Student: The target is the R3H domain-containing protein from Gongylonema pulchrum.

Target sequence: MHKNAKDRHMLLQLEEHMIKLVKDPERNSQKFPAMSSYNRMLVHRVAAFFGLDHNVDQNGTAVVVNKTSHTRLFWTCL

Starting nanobody sequence: QVQLQESGGGLVQPGGSLRLSCTASESIAGIIRIGWYRQISGKERELVARIRLFLDVIDYSDSVKGRFTITRDNTKNTVYLQMNSLKRGDTAVYYCNAFQLKSAKIKDIWGQGTQVTVSS

Computed backbone of the complex, before any changes:
């Protein structure tokens, strides 16, 4: 549940990125731009919804999302 | 694999109403988007209405906004399209469509379609 239009807009953009990643047979990962810890939490939550692996890069500022054999959707995880 | 079955199409006068139903053959677990597209004769399929289950966001095409309403009944694995104030330009084959996430892939699932004809 997200409380402002900026967060909602970002979450919907992230959903599109996750769908594009999952549908692209030539990519296994997506690195997102460096961002605040709050915005990284949003990336982590969307990745979790899609059942994608999600880790930070070596600097701890960018989330990297990866496809796995465990990717799945949880209807009620929000 | 999930199968989608449409019903409720038919012939209706301009200004009339129809309700389409789309029932999934099994649980809709893993469905991330579900909704309706239509194909007007001689044109490509176009979005009509869609539920994005990730935030329960509903998208309508501009041509149907305010006239059509999409709803769902999770207990029946069914989505509905209520079509009011129908126009001759709404004549098309209407297809139910779902994106299912399964085993790290999105499956694009289509029903067989139901004809809606708006004619006097």
């Amino acid at each position: 549940m997200h409380k402002n239009a900026k967060d909602r807009h970002m979450l919907l953009q992230l959903e599109e990125h996750m769908i594009k990643l999952v549908k692209d047979p030539e990519r296994n990962s997506q690195k997102f731009p460096a961002m605040s810890s709050y915005n990284r939490m949003l990336v982590h939550r969307v990745a979790a919804f899609f059942g994608l692996d999600h880790n930070v890069d070596q600097n701890g500022t960018a989330v990297v999302v990866n496809k796995t054999s465990h990717t799945r959707l949880f209807w009620t995880c929000l | 694999q999930v199968q989608l079955q449409e019903s409720g199409g038919g012939l209706v006068q301009p200004g009339g109403s129809l309700r389409l139903s789309c029932t999934a053959s099994e649980s809709i677990a893993g469905i991330i988007r579900i909704g309706w597209y239509r194909q007007i004769s001689g044109k490509e399929r176009e979005l009509v209405a869609r539920i994005r289950l990730f935030l329960d966001v509903i998208d309508y095409s501009d041509s149907v906004k305010g006239r059509f309403t999409i709803t769902r009944d999770n207990t029946k694995n069914t989505v509905y399209l209520q079509m009011n104030s129908l126009k001759r330009g709404d004549t098309a084959v209407y297809y139910c469509n779902a994106f299912q996430l399964k085993s790290a892939k999105i499956k694009d699932i289509w029903g067989q379609g139901t004809q809606v004809t708006v004619s006097s």

Tutor: All structures and binding changes here are computed predictions, unconfirmed by measurement.

Student: In what direction, if any, would I31V with L101P move binding?

Tutor: Downward, by prediction. The binder's Ile31 rests on target Trp75, and its Leu101 on target Phe50 and Leu73. Both substitutions reduce hydrophobic reach, and proline also constrains the CDR3 backbone. Either could matter, but the variant has no reliable pose to show which.

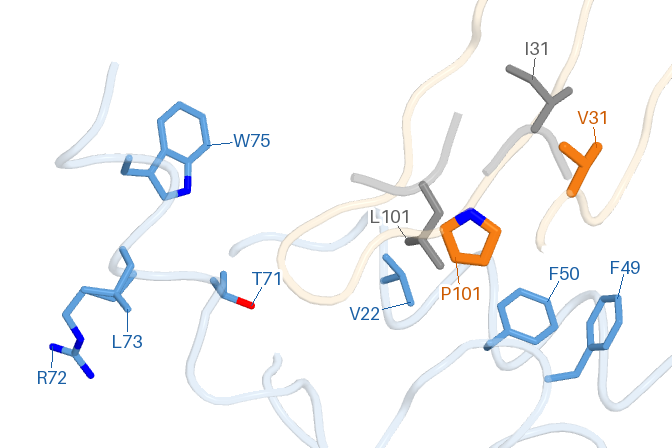
I31V and L101P near target Phe50, Leu73 and Trp75, with old side chains gray, new ones orange and target residues blue. Here and below, any dashes link polar atoms that lie close in one sampled model; the text goes by what most predictions agree on, which may be fewer bonds.

Student: Would you keep the I32F, R33K variant or drop it?

Tutor: Drop it; predicted binding suffers. In CDR1, Ile32 fits against target Ile19, Phe49, Phe50 and Leu73, while Arg33 forms salt bridges with target Glu15 and Glu16. The new contacts are uncertain. Phenylalanine may crowd the patch, and lysine keeps the charge but lacks arginine's broad hydrogen-bonding group.

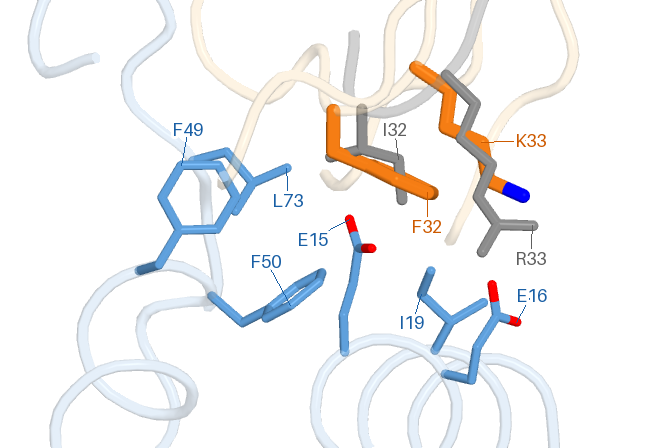
I32F and R33K beside target Glu15, Glu16, Ile19, Phe49 and Phe50.

Student: Gain, loss or no change from L101T with I106E?

Tutor: A predicted loss. The binder's Leu101 covers target Phe50 and Leu73, and its Ile106 lies against target Ile19, Val22 and Lys23. The variant cannot be placed confidently, but polar or charged replacements probably suit these largely greasy surfaces poorly.

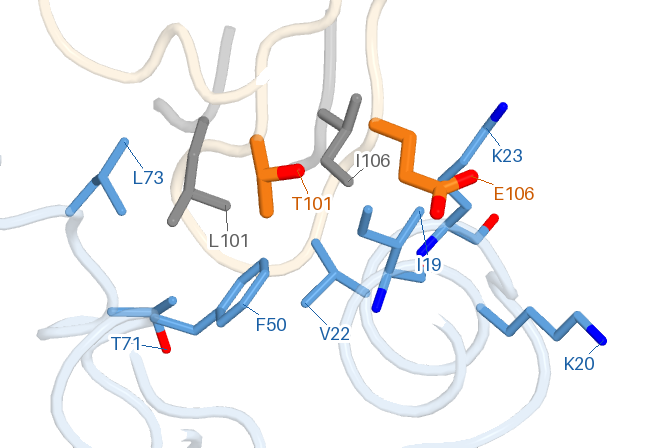
L101T and I106E, overlaid on the earlier pose, near target Ile19, Val22, Lys23 and Phe50.

Student: Is binding preserved in the A29Y, R52D variant?

Tutor: No, it's predicted to fall. The binder's Ala29 touches target Trp75, and Arg52 in CDR2 pairs with target Glu15 and Glu16. No clear pose emerges, though aspartate would plausibly repel those glutamates. The bulky tyrosine may contribute too.

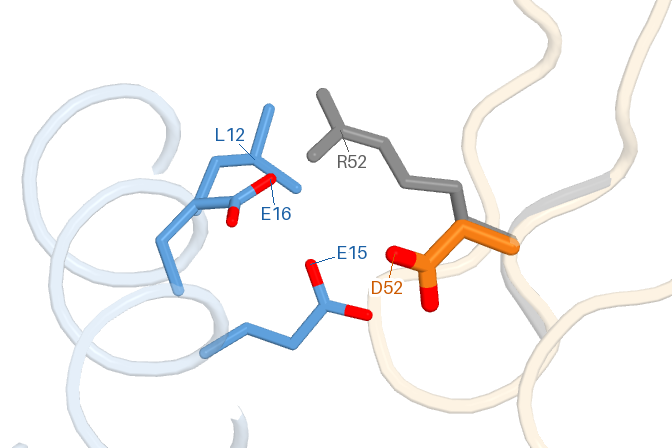
R52D, overlaid on the earlier pose, near target Leu12, Glu15 and Glu16.

Student: Does the nanobody bind better with G30L and L101F?

Tutor: No, it's expected to bind worse. Its Gly30 only grazes target Leu73, which its Leu101 contacts along with target Phe50. Enlarging both could overcrowd this area, although the resulting arrangement is unresolved.

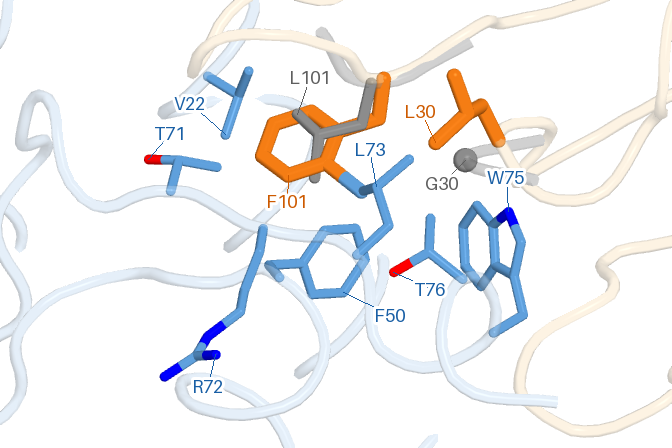
G30L and L101F near target Phe50, Leu73 and Trp75.

Student: Does the F54L, L55S variant lose affinity?

Tutor: No, it gains predicted affinity and becomes the running best. In CDR2, Phe54 contacts target Leu11, Glu15, Val46 and Phe49, whereas Leu54 meets target Glu15, Phe49 and Phe50. The binder's Ser55 retains the old leucine's contacts with target Leu11 and Leu12, and its Val57 now reaches target Arg8. Smaller side chains may let the loop settle better, but neither substitution can take the credit alone.

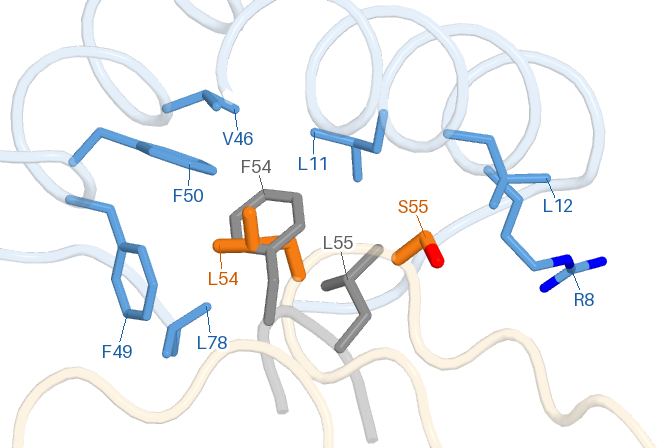
F54L and L55S among target Arg8, Leu11, Leu12, Phe49 and Phe50.

Student: From there, which way, if any, would R52I with L53I move binding?

Tutor: Sharply downward, in the prediction. The binder's Arg52 lies on target Leu12 and bridges to Glu15 and Glu16, while its Leu53 just brushes target Leu78. The new pose is uncertain, but isoleucine cannot form salt bridges, which seems the likelier cost.

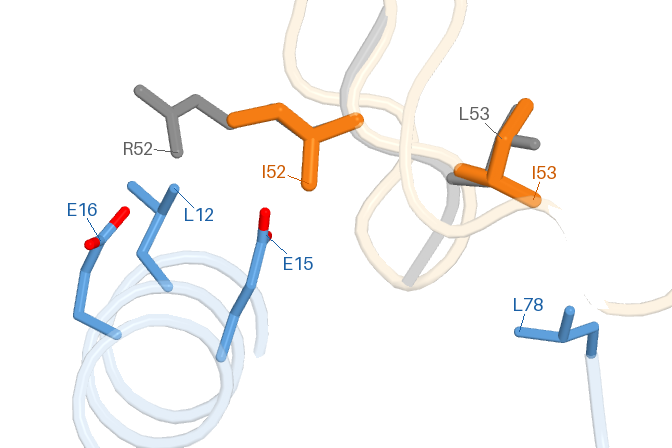
R52I and L53I, overlaid on the earlier pose, near target Leu12, Glu15, Glu16 and Leu78.

Student: Would you keep or drop R52G with K105P?

Tutor: Drop it; modelled binding suffers badly, with no dependable pose. Glycine removes the side chain that pairs with the target's glutamates. The binder's Lys105 hardly meets target Val22, but proline there could distort CDR3.

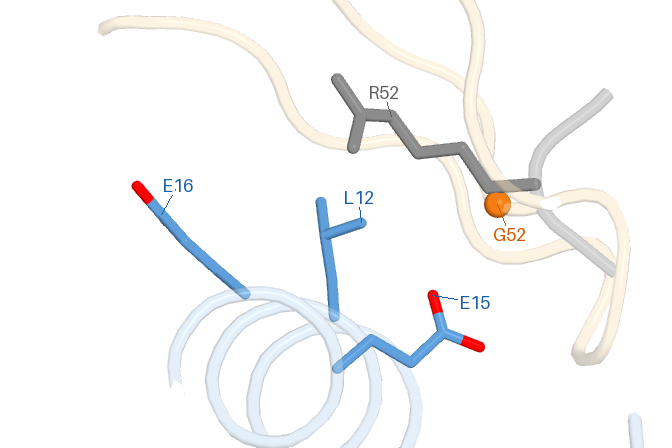
R52G beside target Leu12, Glu15 and Glu16.

Student: Gain, loss or no change from R52D with L101P?

Tutor: A large predicted loss. The binder's Arg52 faces the acidic pair, and its Leu101 sits on target Phe50 and Arg72 in the running best. Charge reversal and a constrained backbone could disturb both patches, though the new contacts are unknown.

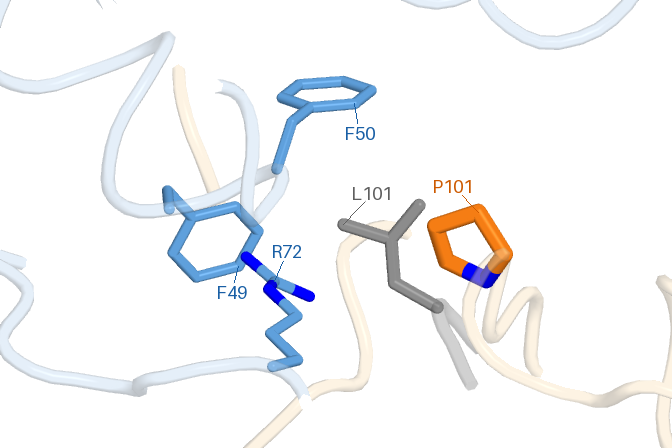
L101P, overlaid on the earlier pose, near target Phe49, Phe50 and Arg72.

Student: Is binding preserved with S55A and V57R?

Tutor: No, predicted binding is greatly reduced. The binder's Ser55 touches target Leu11 and Leu12, and its Val57 touches target Arg8 and Leu12. Without a trustworthy pose, the cause is conjecture: the new arginine may repel target Arg8, or serine's hydroxyl may be missed.

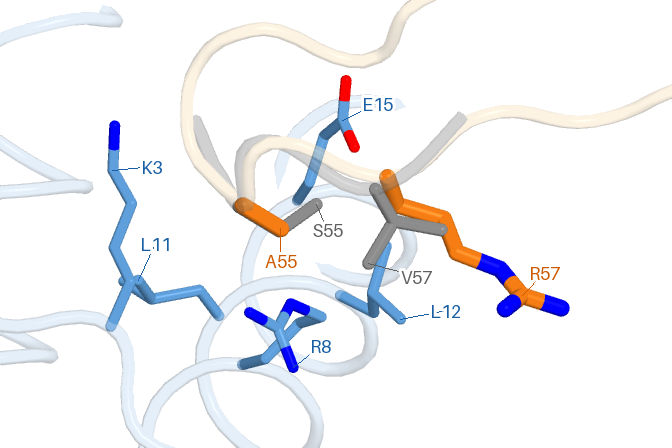
S55A and V57R near target Lys3, Arg8, Leu11 and Leu12.

Student: Does the nanobody bind better with R52G and S55G?

Tutor: No, far worse by prediction, and its placement is unclear. Glycines strip away side chains that meet target Leu11, Leu12, Glu15 and Glu16. They may also loosen CDR2, making it costlier to hold in a binding shape.

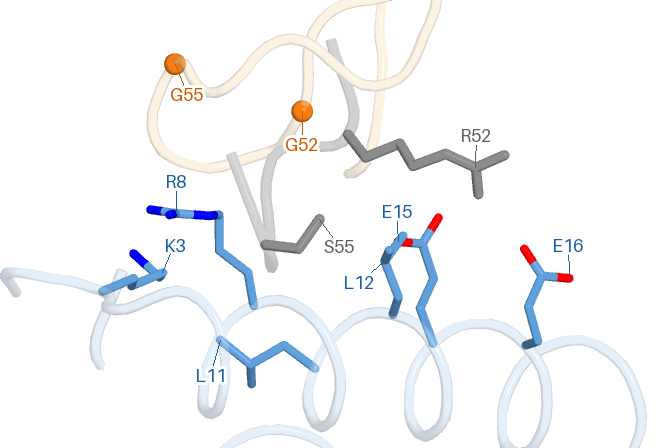
R52G and S55G, overlaid on the earlier pose, near target Leu11, Leu12, Glu15 and Glu16.

Student: Does the G30A, L54F variant lose affinity?

Tutor: Yes, much predicted affinity is lost. The binder's Gly30 skims target Phe49 and Phe74, and its Leu54 contacts target Glu15, Phe49 and Phe50. Restoring phenylalanine may spoil CDR2's fit, or alanine may restrict a CDR1 turn. There is no firm pose to distinguish these.

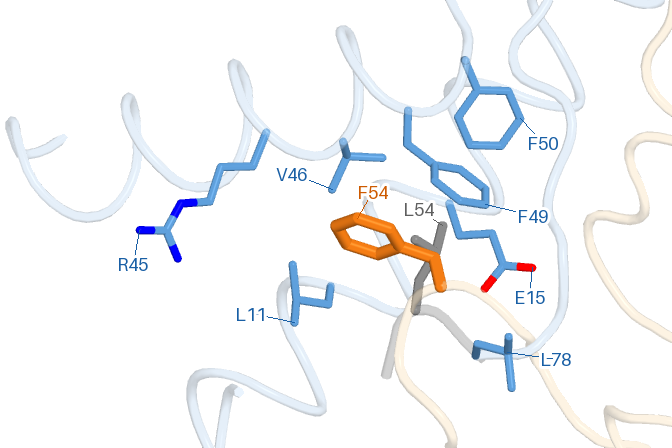
L54F among target Leu11, Glu15, Val46, Phe49 and Phe50.

Student: In what direction, if any, would R52D with L53V move binding?

Tutor: Steeply downward, as computed. The binder's Leu53 has little contact with target Leu78 to lose, so suspicion falls on placing an acid where its Arg52 pairs with target Glu15 and Glu16. The variant's geometry remains undetermined.

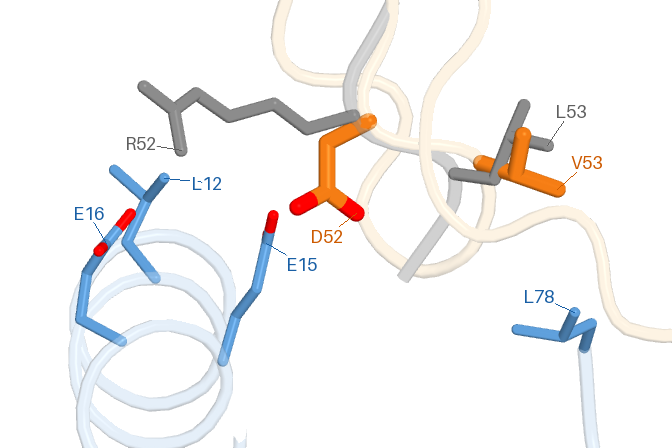
R52D and L53V, overlaid on the earlier pose, near target Glu15, Glu16 and Leu78.

Student: Would you keep the R33W, R52T variant or drop it?

Tutor: Drop it; expected binding suffers severely. Both binder arginines form salt bridges with target Glu15 and Glu16. No convincing pose remains, plausibly because two neutral replacements leave that acidic patch without its partners.

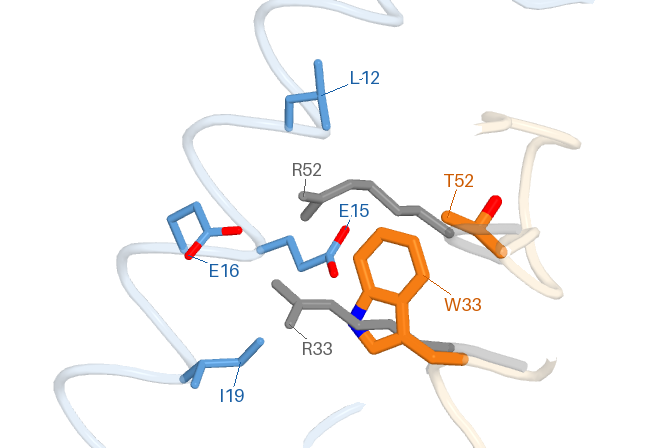
R33W and R52T, overlaid on the earlier pose, near target Leu12, Glu15, Glu16 and Ile19.

Student: Gain, loss or no change from A104Q with I106L?

Tutor: A predicted gain, so both join the running best. In CDR3, Ala104 scarcely reaches target Val22 and Thr68, whereas Gln104 rests against target Thr68 and hydrogen-bonds to it and to the backbone of target Gly51. The binder's Leu106 keeps isoleucine's contacts with target Ile19 and Lys23 and adds Val22, while its Ile32 shifts from target Ile19 to Glu15. Glutamine's long reach and polar tip offer a likely explanation, though leucine's shape may also help.

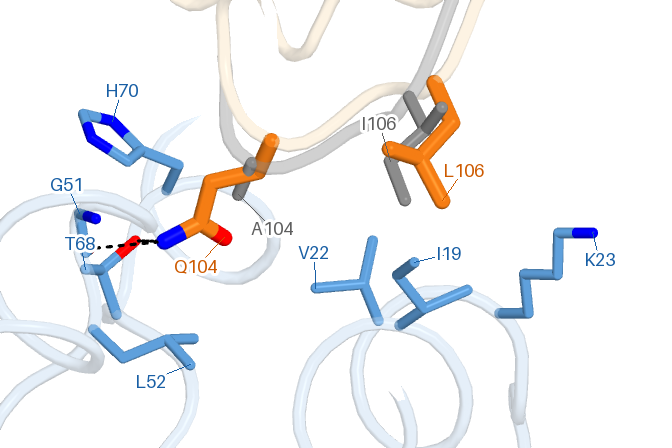
A104Q and I106L near target Ile19, Val22, Lys23, Gly51 and Thr68.

Student: Is binding preserved in the S55G, L106Y variant?

Tutor: No, it's predicted to drop steeply. The binder's Leu106 fits against target Ile19, Val22 and Lys23, where tyrosine may be too large. Glycine also removes the serine side chain beside target Leu11 and Leu12. Neither new residue can be located reliably.

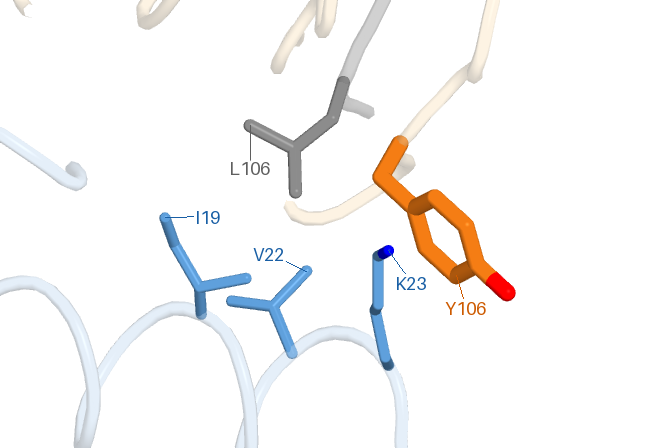
L106Y beside target Ile19, Val22 and Lys23.

Student: Does the nanobody bind better with R52Y and D56E?

Tutor: No, modelled binding is far worse. Its Tyr52 still touches target Leu12 but lacks arginine's bridges to Glu15 and Glu16. The binder's Arg33 loses its bridges to those glutamates too, and its Leu54 leaves target Glu15. Meanwhile, the salt bridge from binder Asp56 to target Lys3 gives way to a faint contact between binder Glu56 and target Met1. Hydrophobic contact apparently cannot make up for these lost charge pairs.

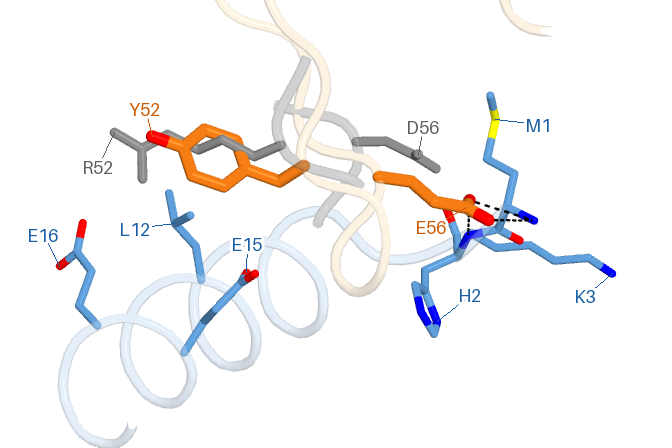
R52Y and D56E near target Met1, Lys3, Leu12, Glu15 and Glu16.

Student: Does the A29D, L101V variant lose affinity?

Tutor: No, computed affinity rises, and it becomes the running best. Binder position 29 has no steady target contact before or after. Binder Leu101 touches target Phe50, while its replacement, Val101, meets Phe49 as well. Nearby, the binder's Gln104 gains a backbone-to-backbone hydrogen bond with target Phe50 and settles against Gly51. The shorter valine may let CDR3 approach more closely, though aspartate could act indirectly. There are trade-offs: the binder's Ile32 returns from target Glu15 to Ile19, its Leu54 leaves target Phe50, and its Leu106 leaves target Ile19.

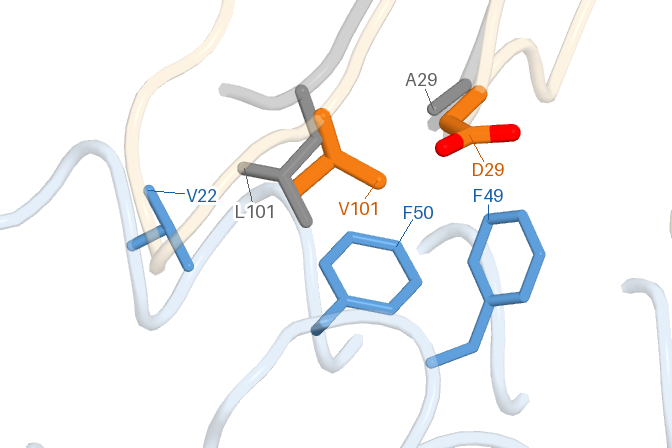
A29D and L101V, with target Val22, Phe49 and Phe50.

Student: In what direction, if any, would G30S with S103R move binding?

Tutor: No direction; predicted binding stays about level, and the running best stands. The binder's Ser30 grazes target Phe49 just as glycine does. Its Ser103 only brushes target Phe50, and Arg103 finds no steady partner, so these substitutions seem peripheral. Binder Ile32 again trades target Ile19 for Glu15.

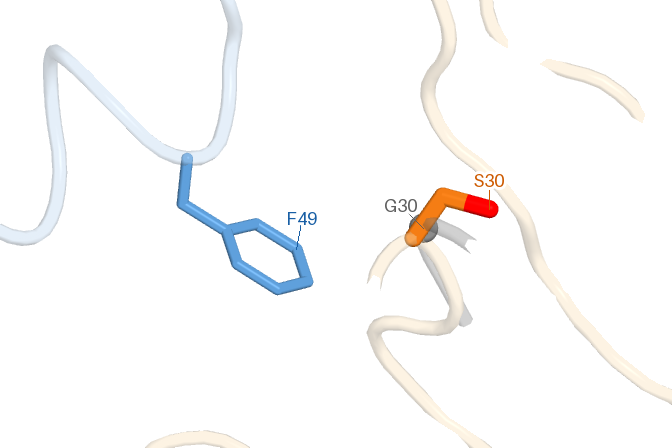
G30S beside target Phe49.

Student: Which design comes out best overall?

Tutor: The one carrying A29D, F54L, L55S, L101V, A104Q and I106L. It is predicted to bind far better than the start, with moderate confidence in its modelled interface.

Final sequence: QVQLQESGGGLVQPGGSLRLSCTASESIDGIIRIGWYRQISGKERELVARIRLLSDVIDYSDSVKGRFTITRDNTKNTVYLQMNSLKRGDTAVYYCNAFQVKSQKLKDIWGQGTQVTVSS

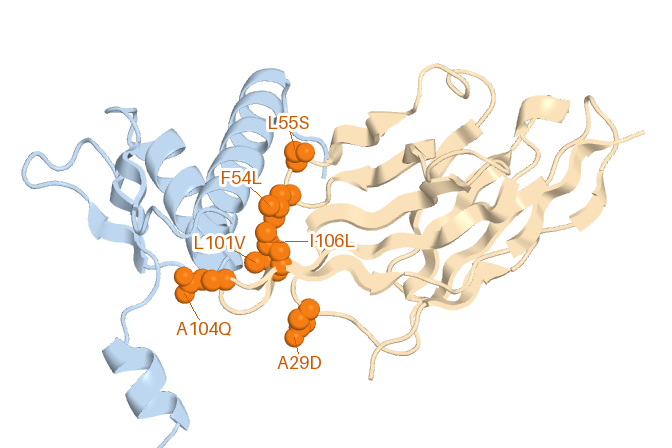
The whole final complex, with the target pale blue, the binder pale orange and side chains that differ from the start as orange spheres.

Student: What does this target want from a binder?

Tutor: The predictions favor complementary charges: arginines at binder positions 33 and 52 for target Glu15, and aspartate at 56 for target Lys3. They favor aliphatic side chains around target Phe49 and Phe50, supplied by the binder's Ile32, Leu54 and Val101. In CDR2, small Ser55 suits target Leu11 and Leu12, with Val57 against target Arg8. In CDR3, Phe99 covers target Ile19, Leu106 meets target Val22 and Lys23, and Gln104 hydrogen-bonds to target Phe50, Gly51 and Thr68.

Because the substitutions come in pairs, individual preferences remain inferences. The most consistent warning is against replacing binder Arg52. The predictions also discourage aromatic bulk at binder positions 32, 54, 101 and 106, proline or threonine at 101, glutamate at 106, glycine at 55 and arginine at 57.